# Side-chain swaps in a minibinder against the iron-only hydrogenase system regulator

Target, the iron-only hydrogenase system regulator (possibly one domain of it): MQDHIILGIHIINRMKDAVQIQAIFSEFGCHIKTRLGLHDVDANACSPSGIVLLEIYGGIEIAEKMKAKLAAIPGVEVQMMHFAH

Starting binder: GEEEKFIRRAKRVMRKLLERLEEEGEKDSPAYRSFRRVVNESSEEARNRLLRLIYRAFRENGIEASERNISDFLYDLFDLLDEADIEELLRQ

The two are predicted to dock like this:
């Protein structure tokens, strides 16, 4: 039974760093099992901030490497949920 | 150079995807609207600027610039950004 790892990624301004963020996702694409995007929306306009959830496989080392690269981007916050087995 | 080759390839990929979406009757889809905006509704300068940014990201992250990888990247980028975000990005 493999560990279950989820990265929660809060992006304060998607417009500023979208290409770089997507490039990191693409670099690790074979380790991303599930990707779910959530936008913050108000009554008059879509917010530039958003949340992405990634389910990662391939081990904790991969997830930590992804987390470190994403967190190096100013305005990107990353949290990890790790369910060890 | 390699950048110019990437830009030509990416433009070809986007055009093919847009044509396919039109043939499949997907003109109501968010993907169609995003590709249409980049391909048909942005200046050549804005389009090239976006593609150069993507090229640099491919290089910096070791992503092979195949048509498959370019297509997947663009779909995933447009999933991260909605149509309004893409319009604003191209306006810069």
């Amino acid at each position: 039974m493999q560990d279950h790892i989820i990265l929660g990624i809060h992006i304060i301004n998607r417009m500023k760093d979208a290409v770089q963020i997507q490039a990191i996702f693409s670099e690790f694409g074979c380790h991303i099992k599930t990707r779910l995007g959530l936008h913050d929306v108000d009554a008059n306009a879509c917010s530039p901030s958003g949340i992405v959830l990634l389910e990662i496989y391939g081990g904790i080392e991969i997830a930590e490497k992804m987390k470190a690269k994403l967190a190096a981007i100013p305005g990107v916050e990353v949290q990890m949920m790790h369910f060890a087995h | 150079g390699e950048e110019e080759k990437f830009i030509r390839r990416a433009k070809r990929v986007m055009r093919k995807l847009l044509e396919r979406l039109e043939e499949e009757g997907e003109k109501d889809s968010p993907a169609y609207r995003s590709f249409r905006r980049v391909v048909n509704e942005s200046s050549e300068e804005a389009r090239n600027r976006l593609l150069r940014l993507i090229y640099r990201a491919f290089r910096e992250n070791g992503i092979e610039a195949s048509e498959r990888n370019i297509s997947d990247f663009l779909y995933d980028l447009f999933d991260l950004l909605d149509e309004a975000d893409i319009e604003e990005l191209l306006r810069q």

Every structure and outcome below reflects a prediction model's view of the interface, and none is a laboratory measurement.

## Trial 1: A to F at position 57

Is this swap in the binder's third helix good or bad for binding?

Very bad, by prediction. A57 only grazes the target's V19 and A23, and with phenylalanine the binder can no longer be placed reliably. The gap probably fits a methyl group but not a ring. The starting design remains the incumbent, the best design so far.

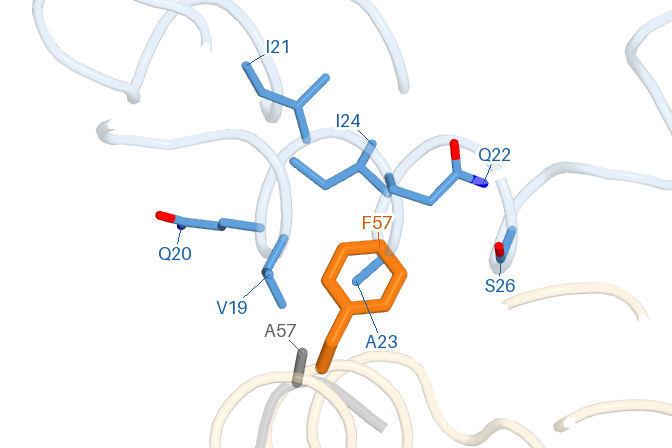
A to F at position 57, overlaid on the earlier pose, with the old side chain gray, the new one orange and target residues, including V19 and A23, blue. Dashes in these pictures mark polar contacts in a single prediction; the text goes by what most predictions agree on, which may be fewer bonds.

## Trial 2: F to Y at position 73

Is tyrosine here, in the binder's fourth helix, a gain or a loss?

A large predicted gain. The ring still lies against the target's Q22 and A23, and its new hydroxyl hydrogen-bonds to the backbone of target V19, plausibly fixing the binder in place. Elsewhere, binder N61 gains a hydrogen bond to target K69, while binder L81 leaves target R14 and A18, and binder D85 loses its salt bridge to R14. This variant becomes the incumbent.

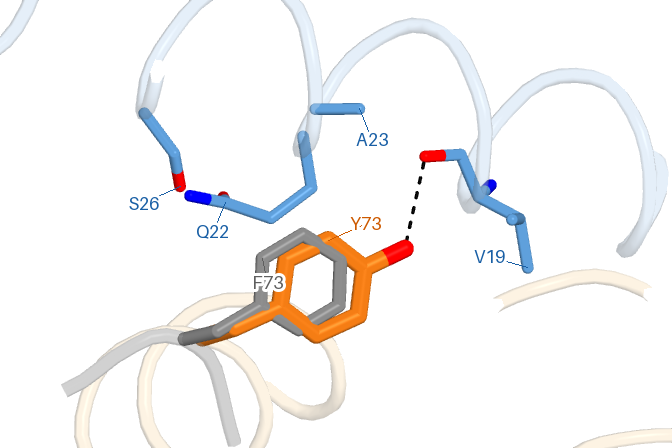
F to Y at position 73, beside target V19, Q22 and A23.

## Trial 3: D to E at position 85

Is a longer acid in the binder's fifth helix positive, negative or null for affinity?

Negative, the model predicts. Glutamate keeps touching target M15 and forms a salt bridge with target R14, but gives up aspartate's hydrogen bond to the M15 backbone. Binder L77 and L80 also lose target V19 and I21, respectively. The salt bridge apparently cannot repay these losses, and D85 stays.

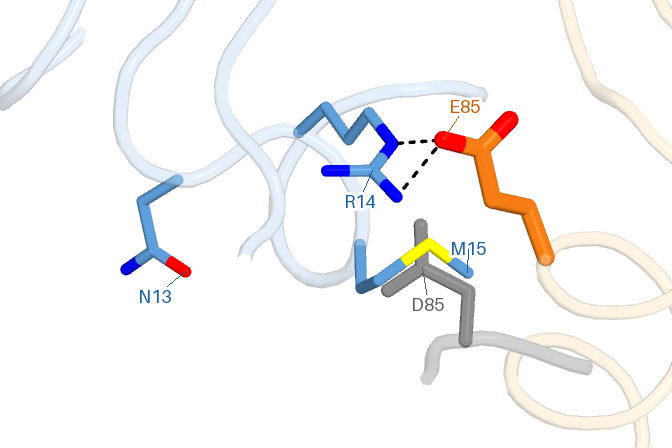
D to E at position 85, with target N13, R14 and M15.

## Trial 4: N to Y at position 61

Should this third-helix variant bind better or worse than the incumbent?

Worse; predicted binding drops. N61 touches the target's A23 and E27 and hydrogen-bonds to its K69. Tyrosine keeps A23 but trades the others for target Q20 and I24. Despite some new contacts elsewhere, a small polar group may suit this partly charged patch better. N61 is retained.

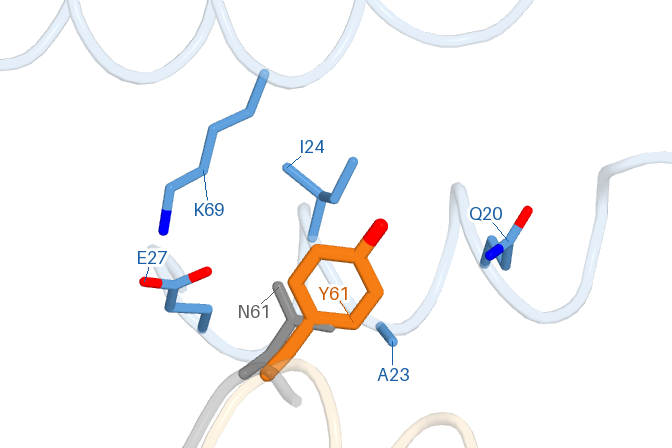
N to Y at position 61, among target Q20, A23, I24, E27 and K69.

## Trial 5: L to G at position 89

Good or bad for binding: glycine in the binder's fifth helix?

Bad, as modelled. L89 rests against target M15, which glycine hardly reaches. Binder I86 picks up contact with M15, but the lost hydrophobic side chain and glycine's tendency to loosen helices probably outweigh that. The incumbent stands.

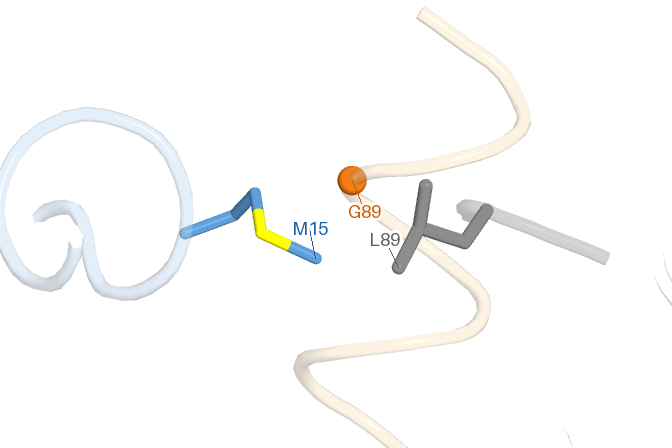
L to G at position 89 near target M15, with the old binder overlaid on the new pose.

## Trial 6: I to L at position 54 and Y to L at position 73

Do these swaps in the third and fourth helices amount to a gain or a loss?

A large predicted loss, leaving no dependable binding arrangement. In the incumbent, I54 touches target V19 and Y73 hydrogen-bonds to that residue's backbone. Leucine changes the branching at 54 and removes both ring and hydroxyl at 73. This trial cannot divide the blame, and neither swap is kept.

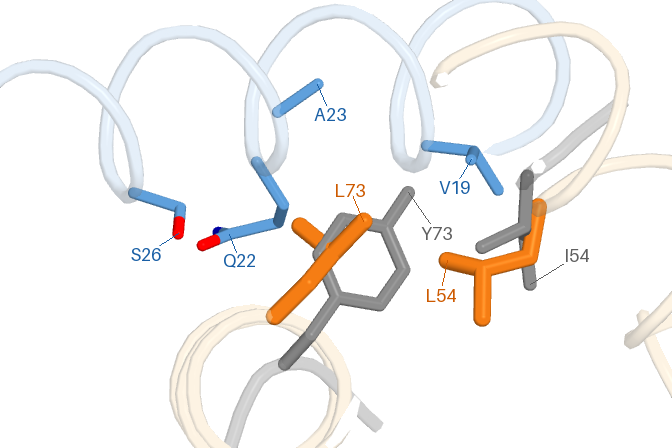
I to L at position 54 and Y to L at position 73, with target V19, Q22 and A23.

## Trial 7: A to W at position 57

How does tryptophan in the third helix rate for affinity: positive, negative or null?

Strongly negative, by prediction. The largest side chain replaces an alanine that just brushes target V19 and A23, and the model finds no convincing complex. As with phenylalanine, crowding is the likely cause. A57 stays.

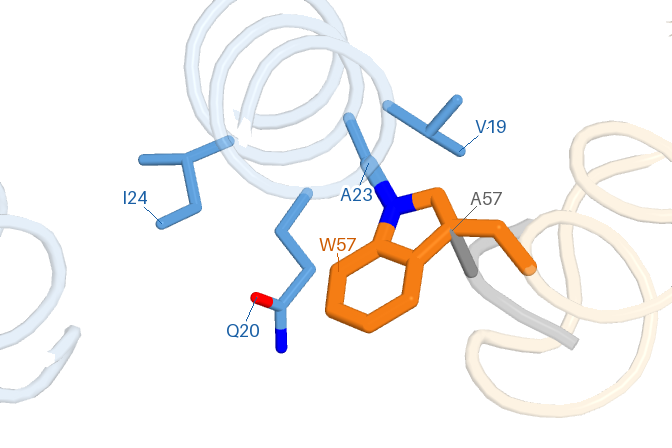
A to W at position 57, near target V19, Q20, A23 and I24.

## Trial 8: L to H at position 80

Would someone ordering this fourth-helix variant get a better or a worse binder?

Neither; computed binding is about the same. L80 sits against target A18, I21 and Q22, whereas histidine meets target R35. Binder D76 loses its contacts with Q22 and R35, while binder D85 regains a salt bridge to target R14. The changes may roughly cancel, and the incumbent keeps L80.

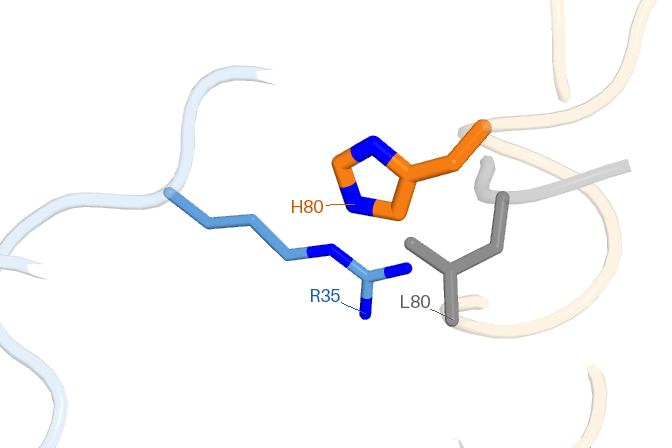
L to H at position 80 near target R35, with the old binder overlaid on the new pose.

## Trial 9: D to E at positions 76 and 79

Is lengthening both of these fourth-helix acids good or bad for binding?

Good, the model predicts. Like D76, E76 touches target Q22 and hydrogen-bonds through its own backbone to target R35. It adds a hydrogen bond to Q22, plus packing and a salt bridge with R35. E79 preserves D79's salt bridge to R35. Greater reach plausibly helps, though neither swap can be credited alone. Both enter the incumbent.

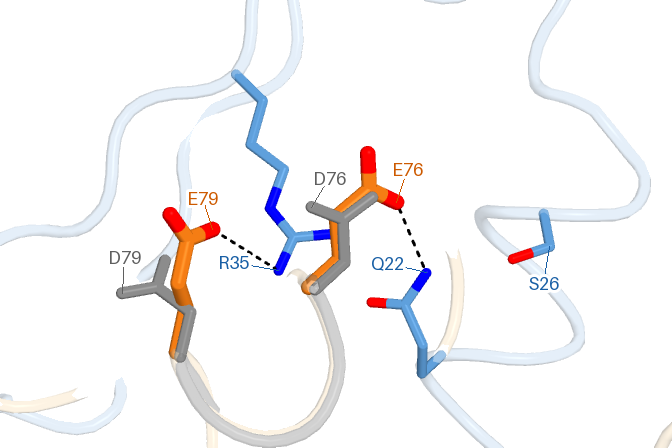
D to E at positions 76 and 79, with target Q22, S26 and R35.

## Trial 10: Y to F at position 73

With the glutamates in place, is returning to phenylalanine a gain or a loss?

A predicted loss. Phenylalanine contacts target V19, Q22 and A23 but cannot hydrogen-bond to the V19 backbone, and binder E76 loses its salt bridge to target R35. Since the ring still fits, the hydroxyl appears to be tyrosine's advantage. Y73 remains.

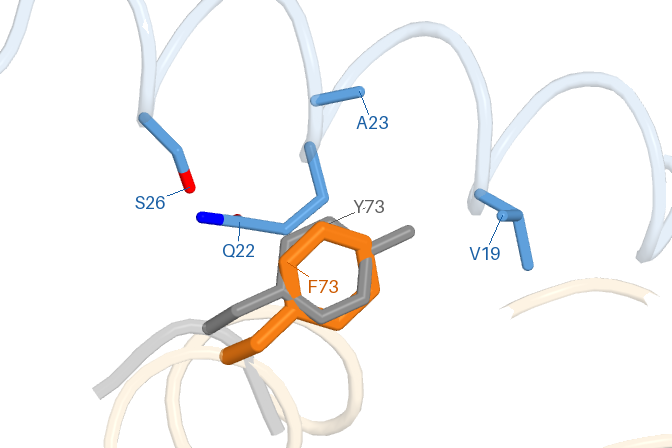
Y to F at position 73, beside target V19, Q22 and A23.

## Trial 11: I to L at position 63

Is this swap in a binder loop positive, negative or null for affinity?

Positive, as computed. I63 touches only target A23, while leucine also reaches S26 and E27 on the same target helix. Branching farther from the backbone seems to spread the same hydrophobic volume over more surface. Although binder E76 loses its salt bridge to target R35, L63 joins the incumbent.

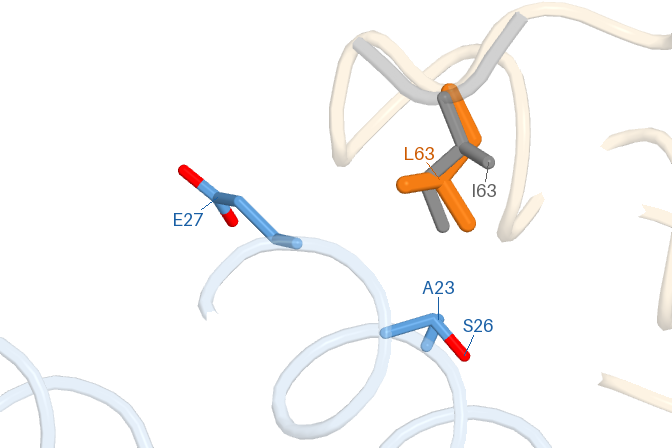
I to L at position 63, with target A23, S26 and E27.

## Trial 12: K to R at position 27 and N to Y at position 61

Should this pair bind better or worse than the incumbent?

About the same, by prediction. Binder position 27 lies in a loop and makes no lasting target contact with either side chain. At 61, tyrosine gives up hydrogen bonds to target Q20 and E27, keeps A23 and adds I24. Tyrosine alone fared worse earlier, but the incumbent has since changed, so R27 cannot be assumed to compensate. Neither swap is adopted.

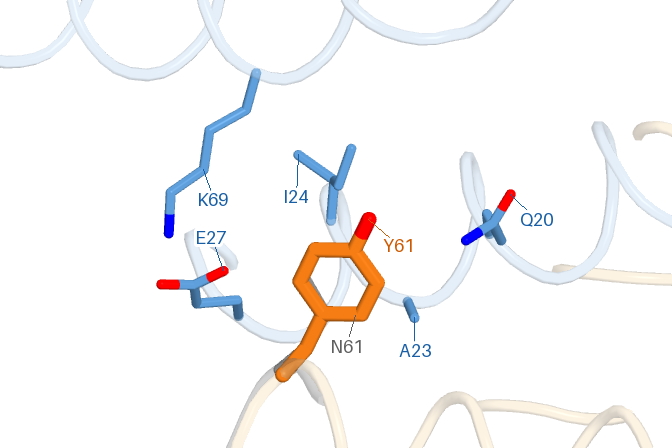
N to Y at position 61, near target Q20, A23, I24 and E27.

## Trial 13: L to F at position 89

Good or bad for binding: an aromatic ring in the fifth helix?

Neither, in the model's estimate. Phenylalanine covers target M15 as leucine does, while binder N61 and D85 exchange some partners. Taken with the glycine result, this suggests that hydrophobic bulk matters here more than exact shape. L89 stays.

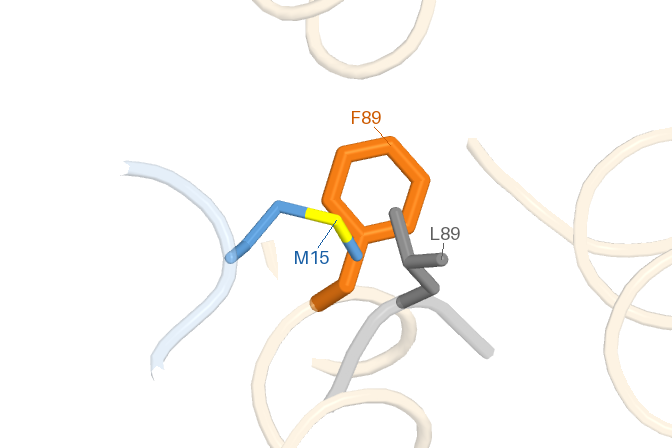
L to F at position 89, beside target M15.

## Trial 14: G to S at position 1

Is serine at the binder's N-terminus a gain or a loss?

A predicted wash. Neither residue holds any steady contact with the target, so the added hydroxyl presumably has nothing to offer the interface. The incumbent is unchanged.

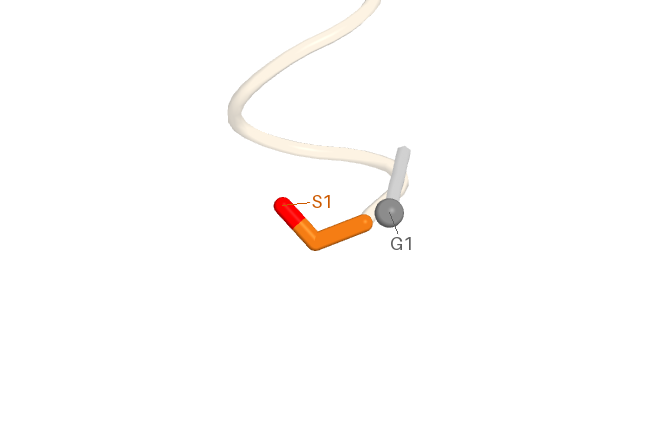
G to S at position 1, with no target residue near enough to draw.

## Trial 15: L to Y at position 80

How does this fourth-helix swap rate for affinity: positive, negative or null?

Strongly negative, as modelled. L80 now nestles against target Q22, F25 and R35, whereas tyrosine lies against target R14 and V52. Some contacts appear elsewhere, but binder L50 loses target M15 and binder E76 loses its packing against Q22. Histidine was tolerated in an earlier incumbent, so tyrosine's greater size may be what shifts the interface. L80 is kept.

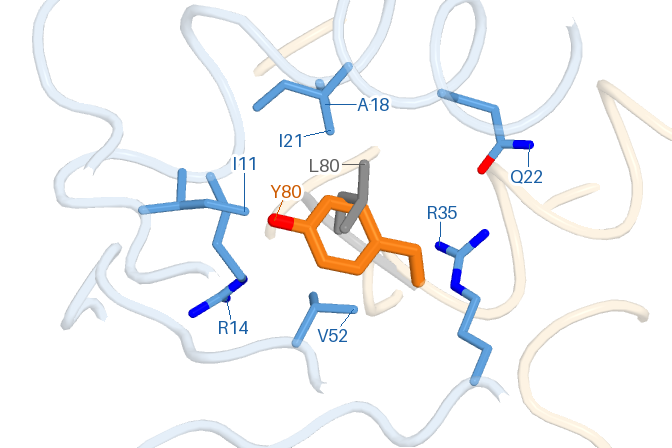
L to Y at position 80, among target R14, Q22, R35 and V52.

## Trial 16: Y to L at position 73

Ordered with this swap alone, would the binder do better or worse?

Far worse; predicted binding drops sharply, and no trustworthy placement remains. Leucine offers neither the hydroxyl for the backbone of target V19 nor the flat ring for target Q22 and A23. Phenylalanine cost less, suggesting that both features contribute. This swap could by itself account for trial 6. Y73 stays.

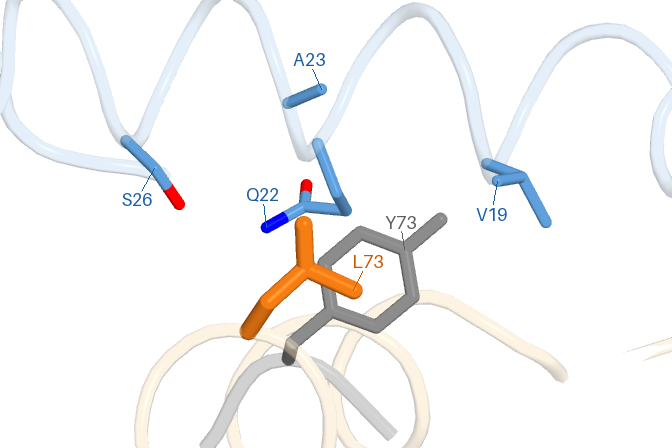
Y to L at position 73, with target V19, Q22 and A23.

## Trial 17: A to L at position 57

Is leucine at this third-helix site good or bad for binding?

Very bad, the model predicts. A57 skims target V19, Q20 and A23, and with leucine the complex becomes uncertain. Even a flexible side chain smaller than the rings seems too much for this gap. The incumbent keeps A57.

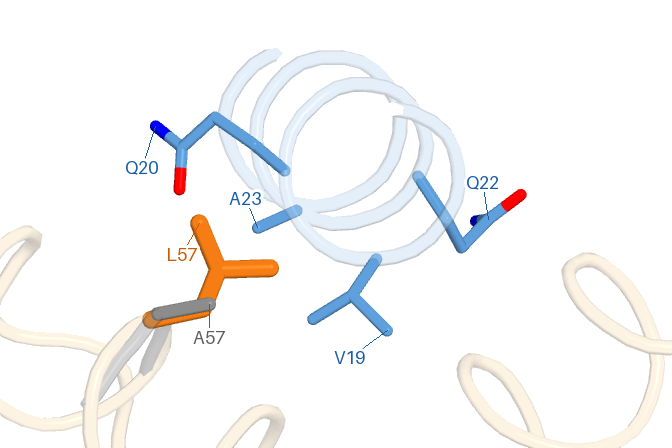
A to L at position 57, overlaid on the earlier pose near target V19, Q20 and A23.

## Trial 18: L to I at position 77

Is leucine's isomer a gain or a loss in the fourth helix?

A predicted loss. L77 spans target A18, V19 and Q22, but isoleucine misses A18. Packing also disappears between binder L50 and target M15, and between binder E76 and Q22. Branching next to the backbone probably fits this surface less well. L77 is retained.

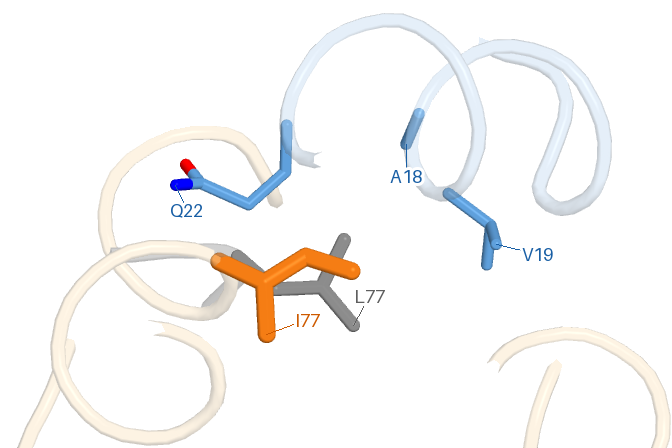
L to I at position 77, beside target A18, V19 and Q22.

## The final design and what the target wants

The best design carries I to L at position 63, F to Y at position 73, and D to E at positions 76 and 79. It is predicted to bind far better than the start, with a confidently modelled interface.

Final binder: GEEEKFIRRAKRVMRKLLERLEEEGEKDSPAYRSFRRVVNESSEEARNRLLRLIYRAFRENGLEASERNISDYLYELFELLDEADIEELLRQ

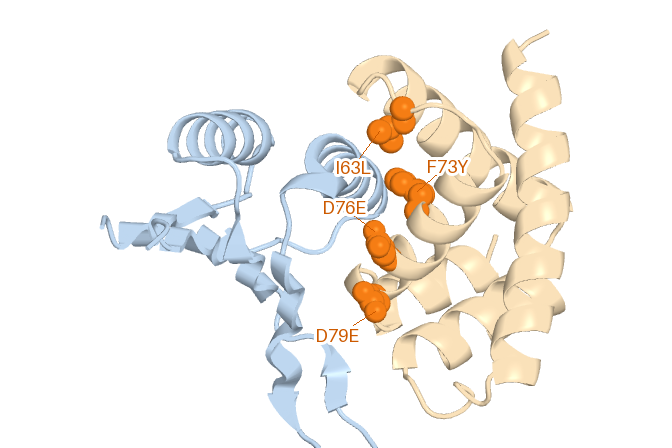
The whole final complex, with the target pale blue, the binder pale orange and side chains that differ from the start as orange spheres.

The predictions favor a binder that closely follows the target helix from A18 to E27. Binder Y73 is central, supplying a ring for target Q22 and A23 and a hydroxyl for the V19 backbone. Around it, binder I54, L63, L77 and L80 provide hydrophobic contact, with leucine preferred to isoleucine at 63 and 77. Binder L50, L81 and L89 gather around target M15, and either leucine or phenylalanine serves at 89.

For polar contacts, the predictions favor glutamates at 76 and 79, tested only together, facing target Q22 and R35. Aspartate is preferred to glutamate at 85, and asparagine at 61 matches or beats tyrosine.

They disfavor glycine at 89, tyrosine at 80 and removing the hydroxyl or ring at 73. They also favor keeping position 57 small: alanine makes little contact there, yet every larger replacement tried brings a large predicted loss.